Designing a Minibinder Against MOB Kinase Activator 3B-like

A binder for this site must cover greasy helical surfaces while accommodating the histidines and arginines among them. Nonpolar side chains gain from being buried, but polar ones give up water and need partners in return. The target is a MOB kinase activator 3B-like protein from Bilateria, possibly a single domain of it, and the binder is a helical protein of 93 residues.

Target sequence: MWQMAAKVRGVPFPRNFLQICKKILCRLFRVFVHVYIHHFDRVIVMGAEAHVNTCYKHFYYFVTEMNLIDRKELEPLKEMTSRMCH

Starting binder: DDDEEIARELGEAVYGAAERALENPPPNPEEYLVVIAAQAVFLARLASKEVRPIVKEILEEIGEVLRESNPSPDVERIFEELEELYEESVESD

Co-folded model of the target and the binder:
Amino acid sequence: MWQMAAKVRGVPFPRNFLQICKKILCRLFRVFVHVYIHHFDRVIVMGAEAHVNTCYKHFYYFVTEMNLIDRKELEPLKEMTSRMCH
Amino acid sequence: DDDEEIARELGEAVYGAAERALENPPPNPEEYLVVIAAQAVFLARLASKEVRPIVKEILEEIGEVLRESNPSPDVERIFEELEELYEESVESD
Repeated sequence: MWQMAAKVRGVPFPRNFLQICKKILCRLFRVFVHVYIHHFDRVIVMGAEAHVNTCYKHFYYFVTEMNLIDRKELEPLKEMTSRMCH
Repeated sequence: DDDEEIARELGEAVYGAAERALENPPPNPEEYLVVIAAQAVFLARLASKEVRPIVKEILEEIGEVLRESNPSPDVERIFEELEELYEESVESD
């Protein structure tokens, strides 16, 4: 997908772009884990539960569709992901 | 409260952007990196101090990638705005 986009644009991607994106997305996943495990009470108080859940669903579908994160990295939220995405 | 209102407005913007990206994936990765940055800033405002180092790392890495990619003016402007929002959340705590 992104190789096709680079060809259409005529602009080369930076070296190791795919590897860098995988690192960024792994870090974003860790932020999601931290929020869900340690700060969800605050999320509820602020009325942001639906927004956080939708952001996580978007993240999950994107990384799995594009194969950008190792499935074992998703383990900490495996049960929650199954409930949300089934 | 200004902080709660900012978080709610950012959450609505991030929600809309995420939904649109699922329906119409952006044609280039630079635009998607901005969506990732917006999500990270949104989460940093919800979780405050404990996720700030991770979010800062995300923004630094995205910024480095964008500088190497010659982003469009719109991408560059939006990313700068997200960096400003991140810095405001750090200062408000």

Every structure and outcome here is a computer prediction, not a laboratory measurement. Each step mutates the running best, initially the starting binder, and is judged against it.

Step 1. Valine goes in place of Leu43, a residue of binder helix 2 that nestles among the target's Val31, Phe32, Val35 and Val52. The predicted verdict on binding is that it worsens. No reliable bound arrangement emerges. Valine is shorter and probably cannot fill this nonpolar patch, and leucine stays.

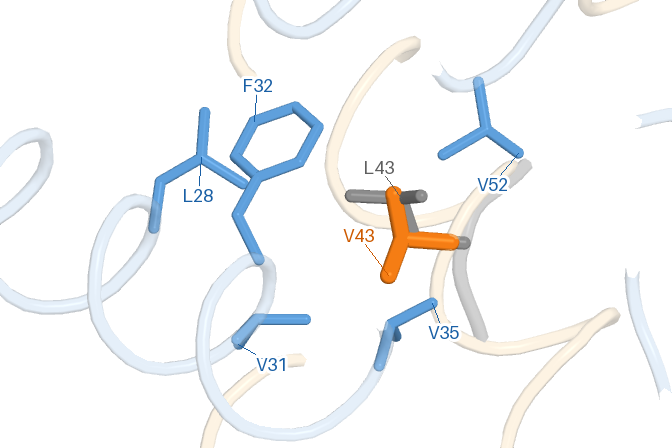
Valine in place of Leu43 near target Leu28, Val31, Phe32, Val35 and Val52, with old side chains in gray, new in orange and target residues in blue. Dashes in these pictures mark polar contacts in a single prediction; only those that persist from model to model count as bonds in the text.

Step 2. Isoleucine goes in place of Leu33, which only grazes the target's Phe17, Cys21 and Ile24 from helix 2. With this mutation, the target is expected to find the binder a looser partner. The placement of the binder becomes uncertain. Such light contacts hardly explain the loss, though isoleucine's branch near the backbone may suit the helix less well. Leucine is retained.

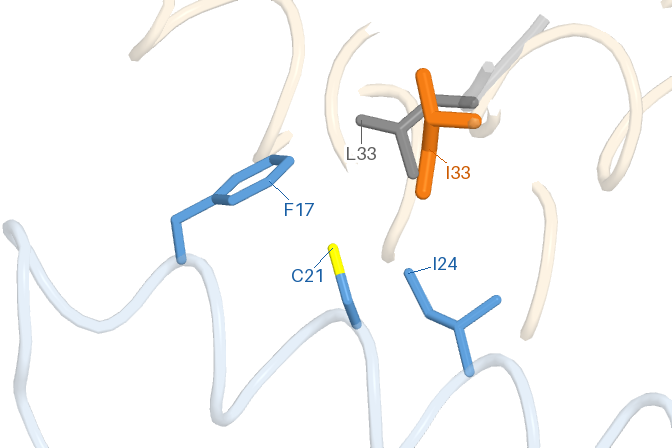
Isoleucine in place of Leu33, near target Phe17, Cys21 and Ile24.

Step 3. Asparagine goes in place of Leu43, at the target's patch around Phe32, and valine in place of Ile58, which lies against the target's Arg27 and Leu28 from helix 3. The pair is predicted to reduce affinity sharply. No dependable complex results. A polar amide among hydrocarbons is a plausible cause, but the shortening at position 58 may contribute, and both are discarded.

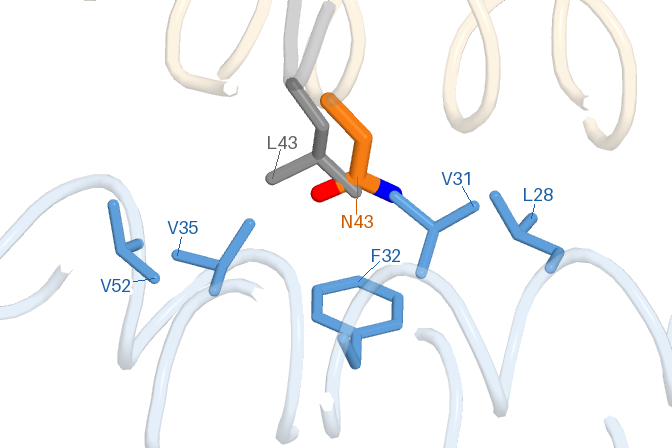
Asparagine in place of Leu43, near target Leu28, Val31, Phe32, Val35 and Val52.

Step 4. The binder is altered by arginine in place of Asp3, which has no lasting hold on the target, and tyrosine in place of Phe42, which meets the target's His51, Val52 and Cys55. Its modelled grip stays about as it was. Arg3 remains free, Tyr42 keeps His51 and Val52 but loses Cys55, and binder Leu43 slips off Val52. The added hydroxyl appears tolerable but finds no evident use. Neither mutation is kept.

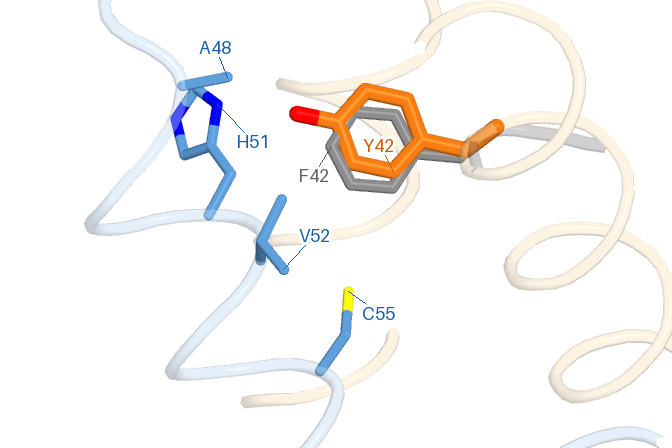
Tyrosine in place of Phe42, near target Ala48, His51, Val52 and Cys55.

Step 5. Aspartate goes in place of Glu68, which rests on the target's loop residue Pro14 from helix 3. The computed interaction is essentially undisturbed. The shorter acid no longer reaches Pro14, and binder Leu43 loses the target's Val52, suggesting that neither contact is decisive. The running best stands.

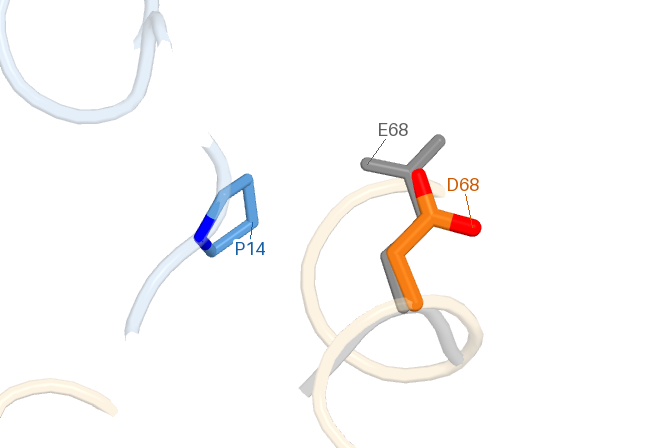
Aspartate in place of Glu68, near target Pro14.

Step 6. Lysine goes in place of Glu50, a helix 3 residue that hydrogen-bonds to the target's His34 and His39. This variant is predicted to engage the target far less strongly than the running best. It finds no convincing bound position. Lysine cannot accept hydrogen bonds as a carboxylate does, and its positive charge may be unwelcome beside these histidines. Glutamate stays.

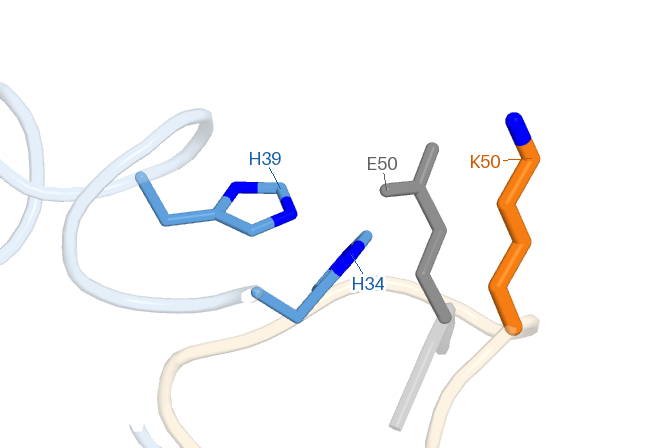
Lysine in place of Glu50, near target His34 and His39.

Step 7. Leucine goes in place of Tyr15, which leans on the target's His51 and Thr54 from helix 1. The predicted verdict on binding is that it improves. Leu15 touches the same residues, so the contacts alone do not explain the gain. A smaller side chain with a strong preference for helices may simply seat more easily. This variant becomes the running best.

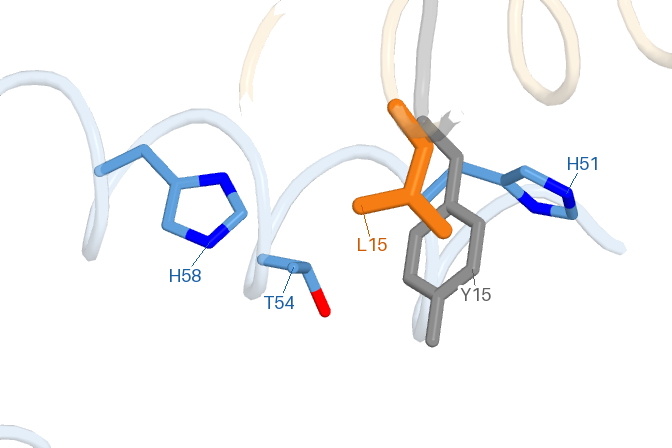
Leucine in place of Tyr15, near target His51, Thr54 and His58.

Step 8. Arginine goes in place of Glu23, a helix 1 residue with no consistent partner on the target. The target is expected to find this binder a looser partner. Arg23 makes no lasting contact either, leaving the result without a direct explanation. One possibility is that the acidic binder loses some long-range attraction to a positively charged target. The mutation is dropped.

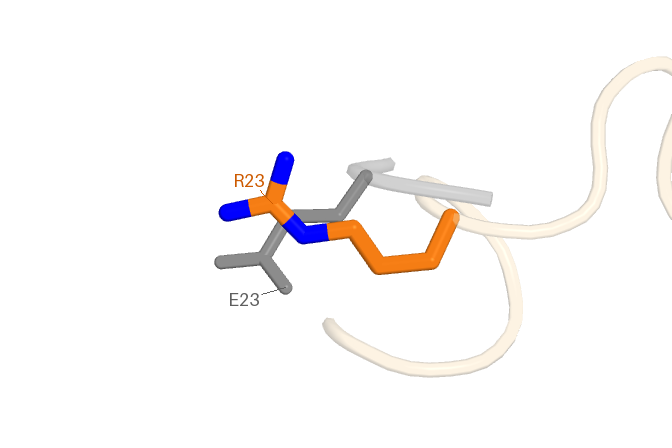
Arginine in place of Glu23, with no target residue near enough to show.

Step 9. Isoleucine goes in place of Ala18, whose methyl group touches the target's His58 from helix 1. The mutation is predicted to enhance affinity. Ile18 keeps His58 and also reaches the target's Cys55, probably filling space that alanine leaves empty. It joins Leu15 in the running best.

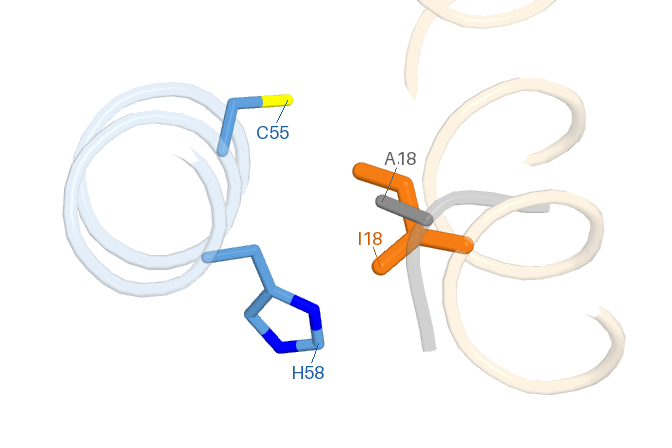
Isoleucine in place of Ala18, near target Cys55 and His58.

Step 10. The binder is altered by glutamate in place of Leu22, which lies against the target's His58, and aspartate in place of Glu61, which touches the target's Ile24 and forms salt bridges with Lys23 and Arg27. Its modelled grip tightens. Glu22 adds a hydrogen bond to His58, while Asp61 keeps Ile24 and Arg27 but gives up Lys23. Binder Tyr32 also hydrogen-bonds to His58, and binder Glu12 to the target's His51. Better pairing of the histidines is a likely reason, although neither mutation can be credited alone. Both are carried forward.

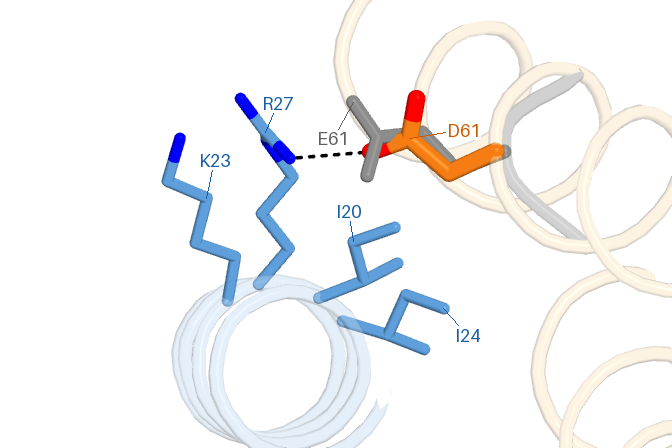
Aspartate in place of Glu61, near target Ile20, Lys23, Ile24 and Arg27.

Step 11. Arginine goes in place of Glu4, which now touches the target's Met46 from the start of helix 1. The computed interaction is severely undermined. Arg4 keeps Met46 and hydrogen-bonds to the backbone of the target's Val45, but binder Glu12 loses its bond to His51, and binder Pro27 parts from the target's Trp2 and Phe62. The new bond may come at the cost of shifting the whole binder. Glu4 stays.

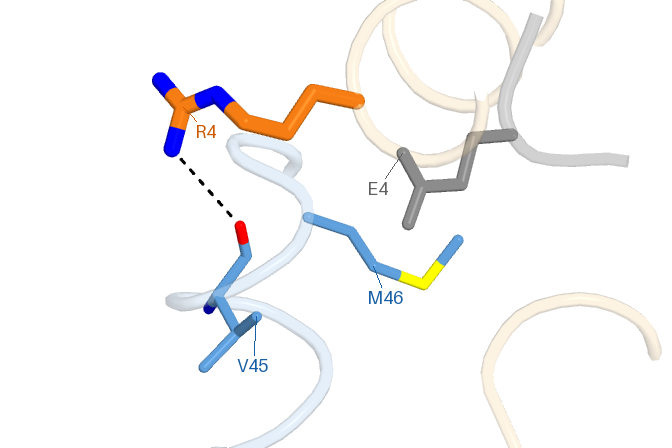
Arginine in place of Glu4, near target Val45 and Met46, with the old binder superimposed on the new pose.

Step 12. Arginine again goes in place of Glu4, beside the target's Met46, now with valine in place of Ile36, which contacts the target's Leu25 from helix 2. This variant is predicted to engage the target less strongly than the running best. Arg4 bonds as before, while Val36 only brushes the target's Ile24, Leu25 and Leu28. Binder Ser69 gains a backbone hydrogen bond to the target's Arg9, but binder Glu22 and Tyr32 loosen their hold on His58. Given step 11, arginine is the likelier liability, though the loss is milder here. Neither is kept.

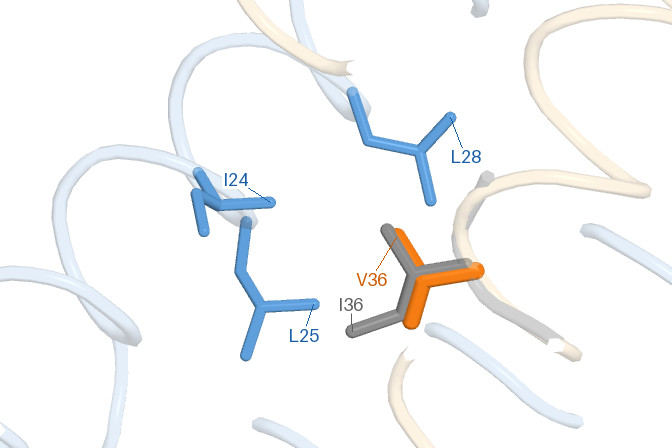
Valine in place of Ile36, near target Ile24, Leu25 and Leu28.

Step 13. Glutamate goes in place of the unengaged Asp3, and arginine in place of Ser48, a loop residue that hydrogen-bonds to the target's His39. The predicted verdict on binding is that it holds steady. Glu3 skims the target's Arg42 and Met46, and Arg48 lies against Arg42 despite their like charges. Binder Glu50 picks up a hydrogen bond to His39, perhaps compensating for the one lost with serine. The running best is unchanged.

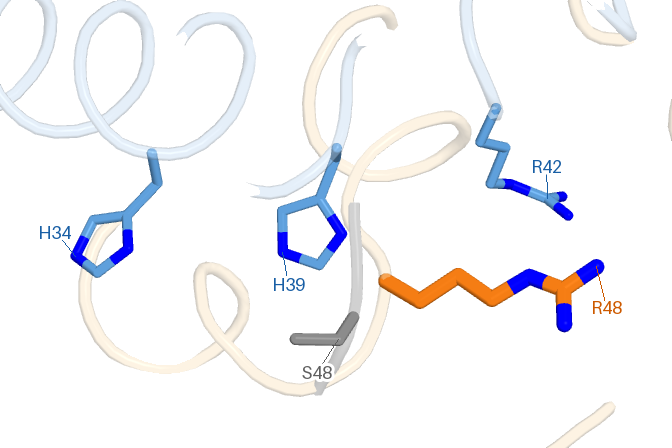
Arginine in place of Ser48, near target His34, His39 and Arg42.

Step 14. Glutamate goes in place of Ile54, which sits against the target's Arg27, Arg30 and Val31 from helix 3. The target is expected to find this binder a looser partner. Glu54 forms salt bridges with the arginines but abandons Val31, and the distant binder residues Glu22 and Pro27 lose contacts. Ion pairs exposed to water probably cannot repay the loss of nonpolar cover over the valine and the arginine stems. Isoleucine stays.

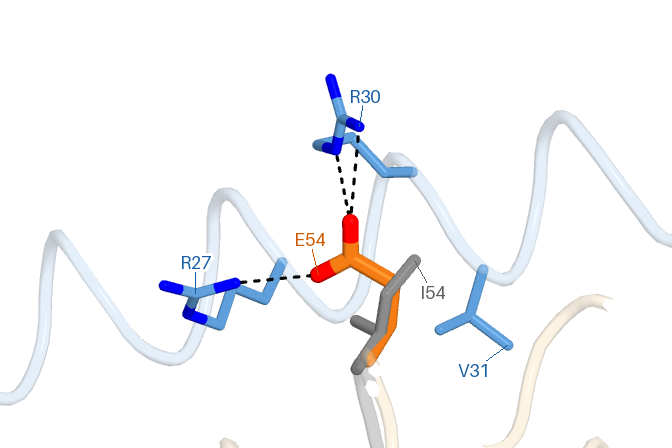
Glutamate in place of Ile54, near target Arg27, Arg30 and Val31.

Step 15. Valine goes in place of Ile36, next to the target's Leu25, and methionine in place of Gln39, which touches the target's Leu28 and Cys55 from helix 2. The pair is predicted to be roughly neutral for affinity. Val36 keeps Leu25, and Met39 keeps Cys55 but not Leu28. These positions seem to allow some latitude, unless opposing effects cancel. Neither mutation is adopted.

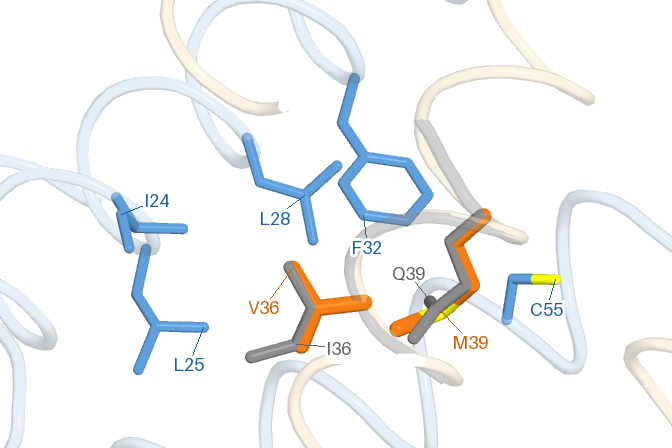
Methionine in place of Gln39 and valine in place of Ile36, near target Ile24, Leu25, Leu28, Phe32 and Cys55.

Step 16. The binder is altered by isoleucine in place of Pro29, which begins helix 2 against the target's Trp2, Ala6 and Phe13. Its modelled grip loosens. Ile29 touches Phe13 and Phe17 instead, and nearby binder Pro27 loses the target's Trp2 and Phe62. Proline's rigid ring probably holds the preceding loop in shape, and it is retained.

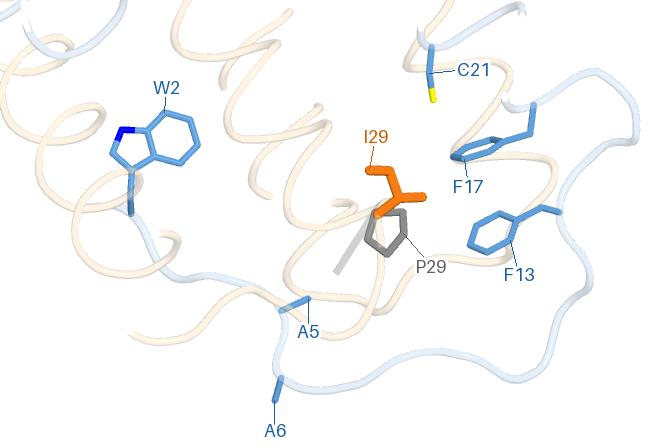
Isoleucine in place of Pro29, near target Trp2, Ala5, Ala6, Phe13, Phe17 and Cys21.

Step 17. Isoleucine again goes in place of Pro29, together with histidine in place of Tyr32, which touches the target's Trp2, His58 and Phe62 and hydrogen-bonds to His58. The computed interaction is undermined. Ile29 meets Trp2, Phe13 and Phe17, His32 keeps Trp2 and Phe62 but falls short of His58, and binder Pro27 again comes away. Removing proline may account for the loss by itself, so histidine's share is unclear. Both are discarded.

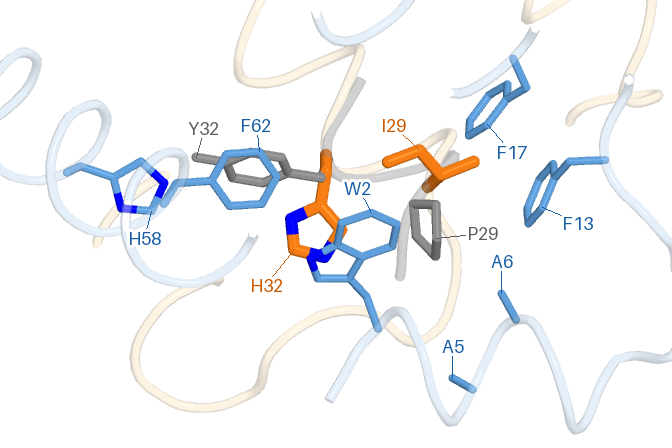
Isoleucine in place of Pro29 and histidine in place of Tyr32, near target Trp2, Ala5, Ala6, Phe13, Phe17, His58 and Phe62.

The best design overall is that of step 10, carrying Leu15, Ile18, Glu22 and Asp61. Its interface is modelled with confidence, and it is predicted to bind far better than the starting binder.

Final binder: DDDEEIARELGEAVLGAIERAEENPPPNPEEYLVVIAAQAVFLARLASKEVRPIVKEILEDIGEVLRESNPSPDVERIFEELEELYEESVESD

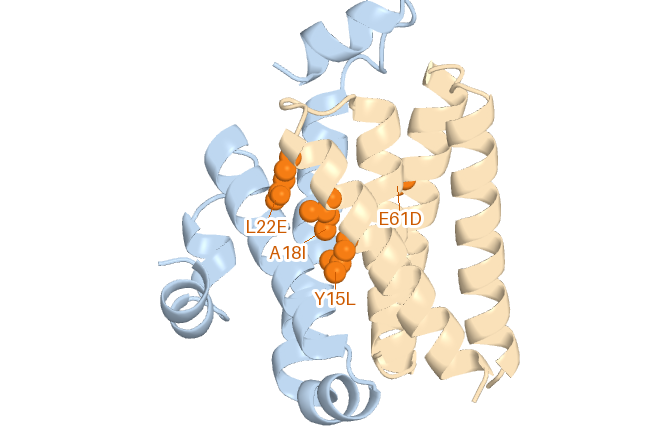
The final complex, with the target in pale blue, the binder in pale orange and side chains that differ from the start as orange spheres.

The predictions favor a nonpolar core on binder helices 2 and 3, with leucine at position 43 against the target's Val31, Phe32, Val35 and Val52, leucine at 33, and isoleucine at 54 over Val31 and the arginine stems. They also favor proline at 29, beside the target's Trp2 and Phe13. Along the target's face from His51 to His58, they favor aliphatic side chains at binder positions 15 and 18, with hydrogen-bonding partners for the histidines at 12, 22 and 32. Glutamate at 22 is supported only in combination with aspartate at 61, which pairs with the target's Arg27.

The predictions disfavor shortening Leu43, trading Ile54 for salt bridges, and turning the binder's glutamates at 4, 23 or 50 into basic residues. Positions 3, 36, 39, 42, 48 and 68 appear more forgiving in the combinations tried. A new hydrogen bond or ion pair tends to be favored only when the surrounding fit survives it.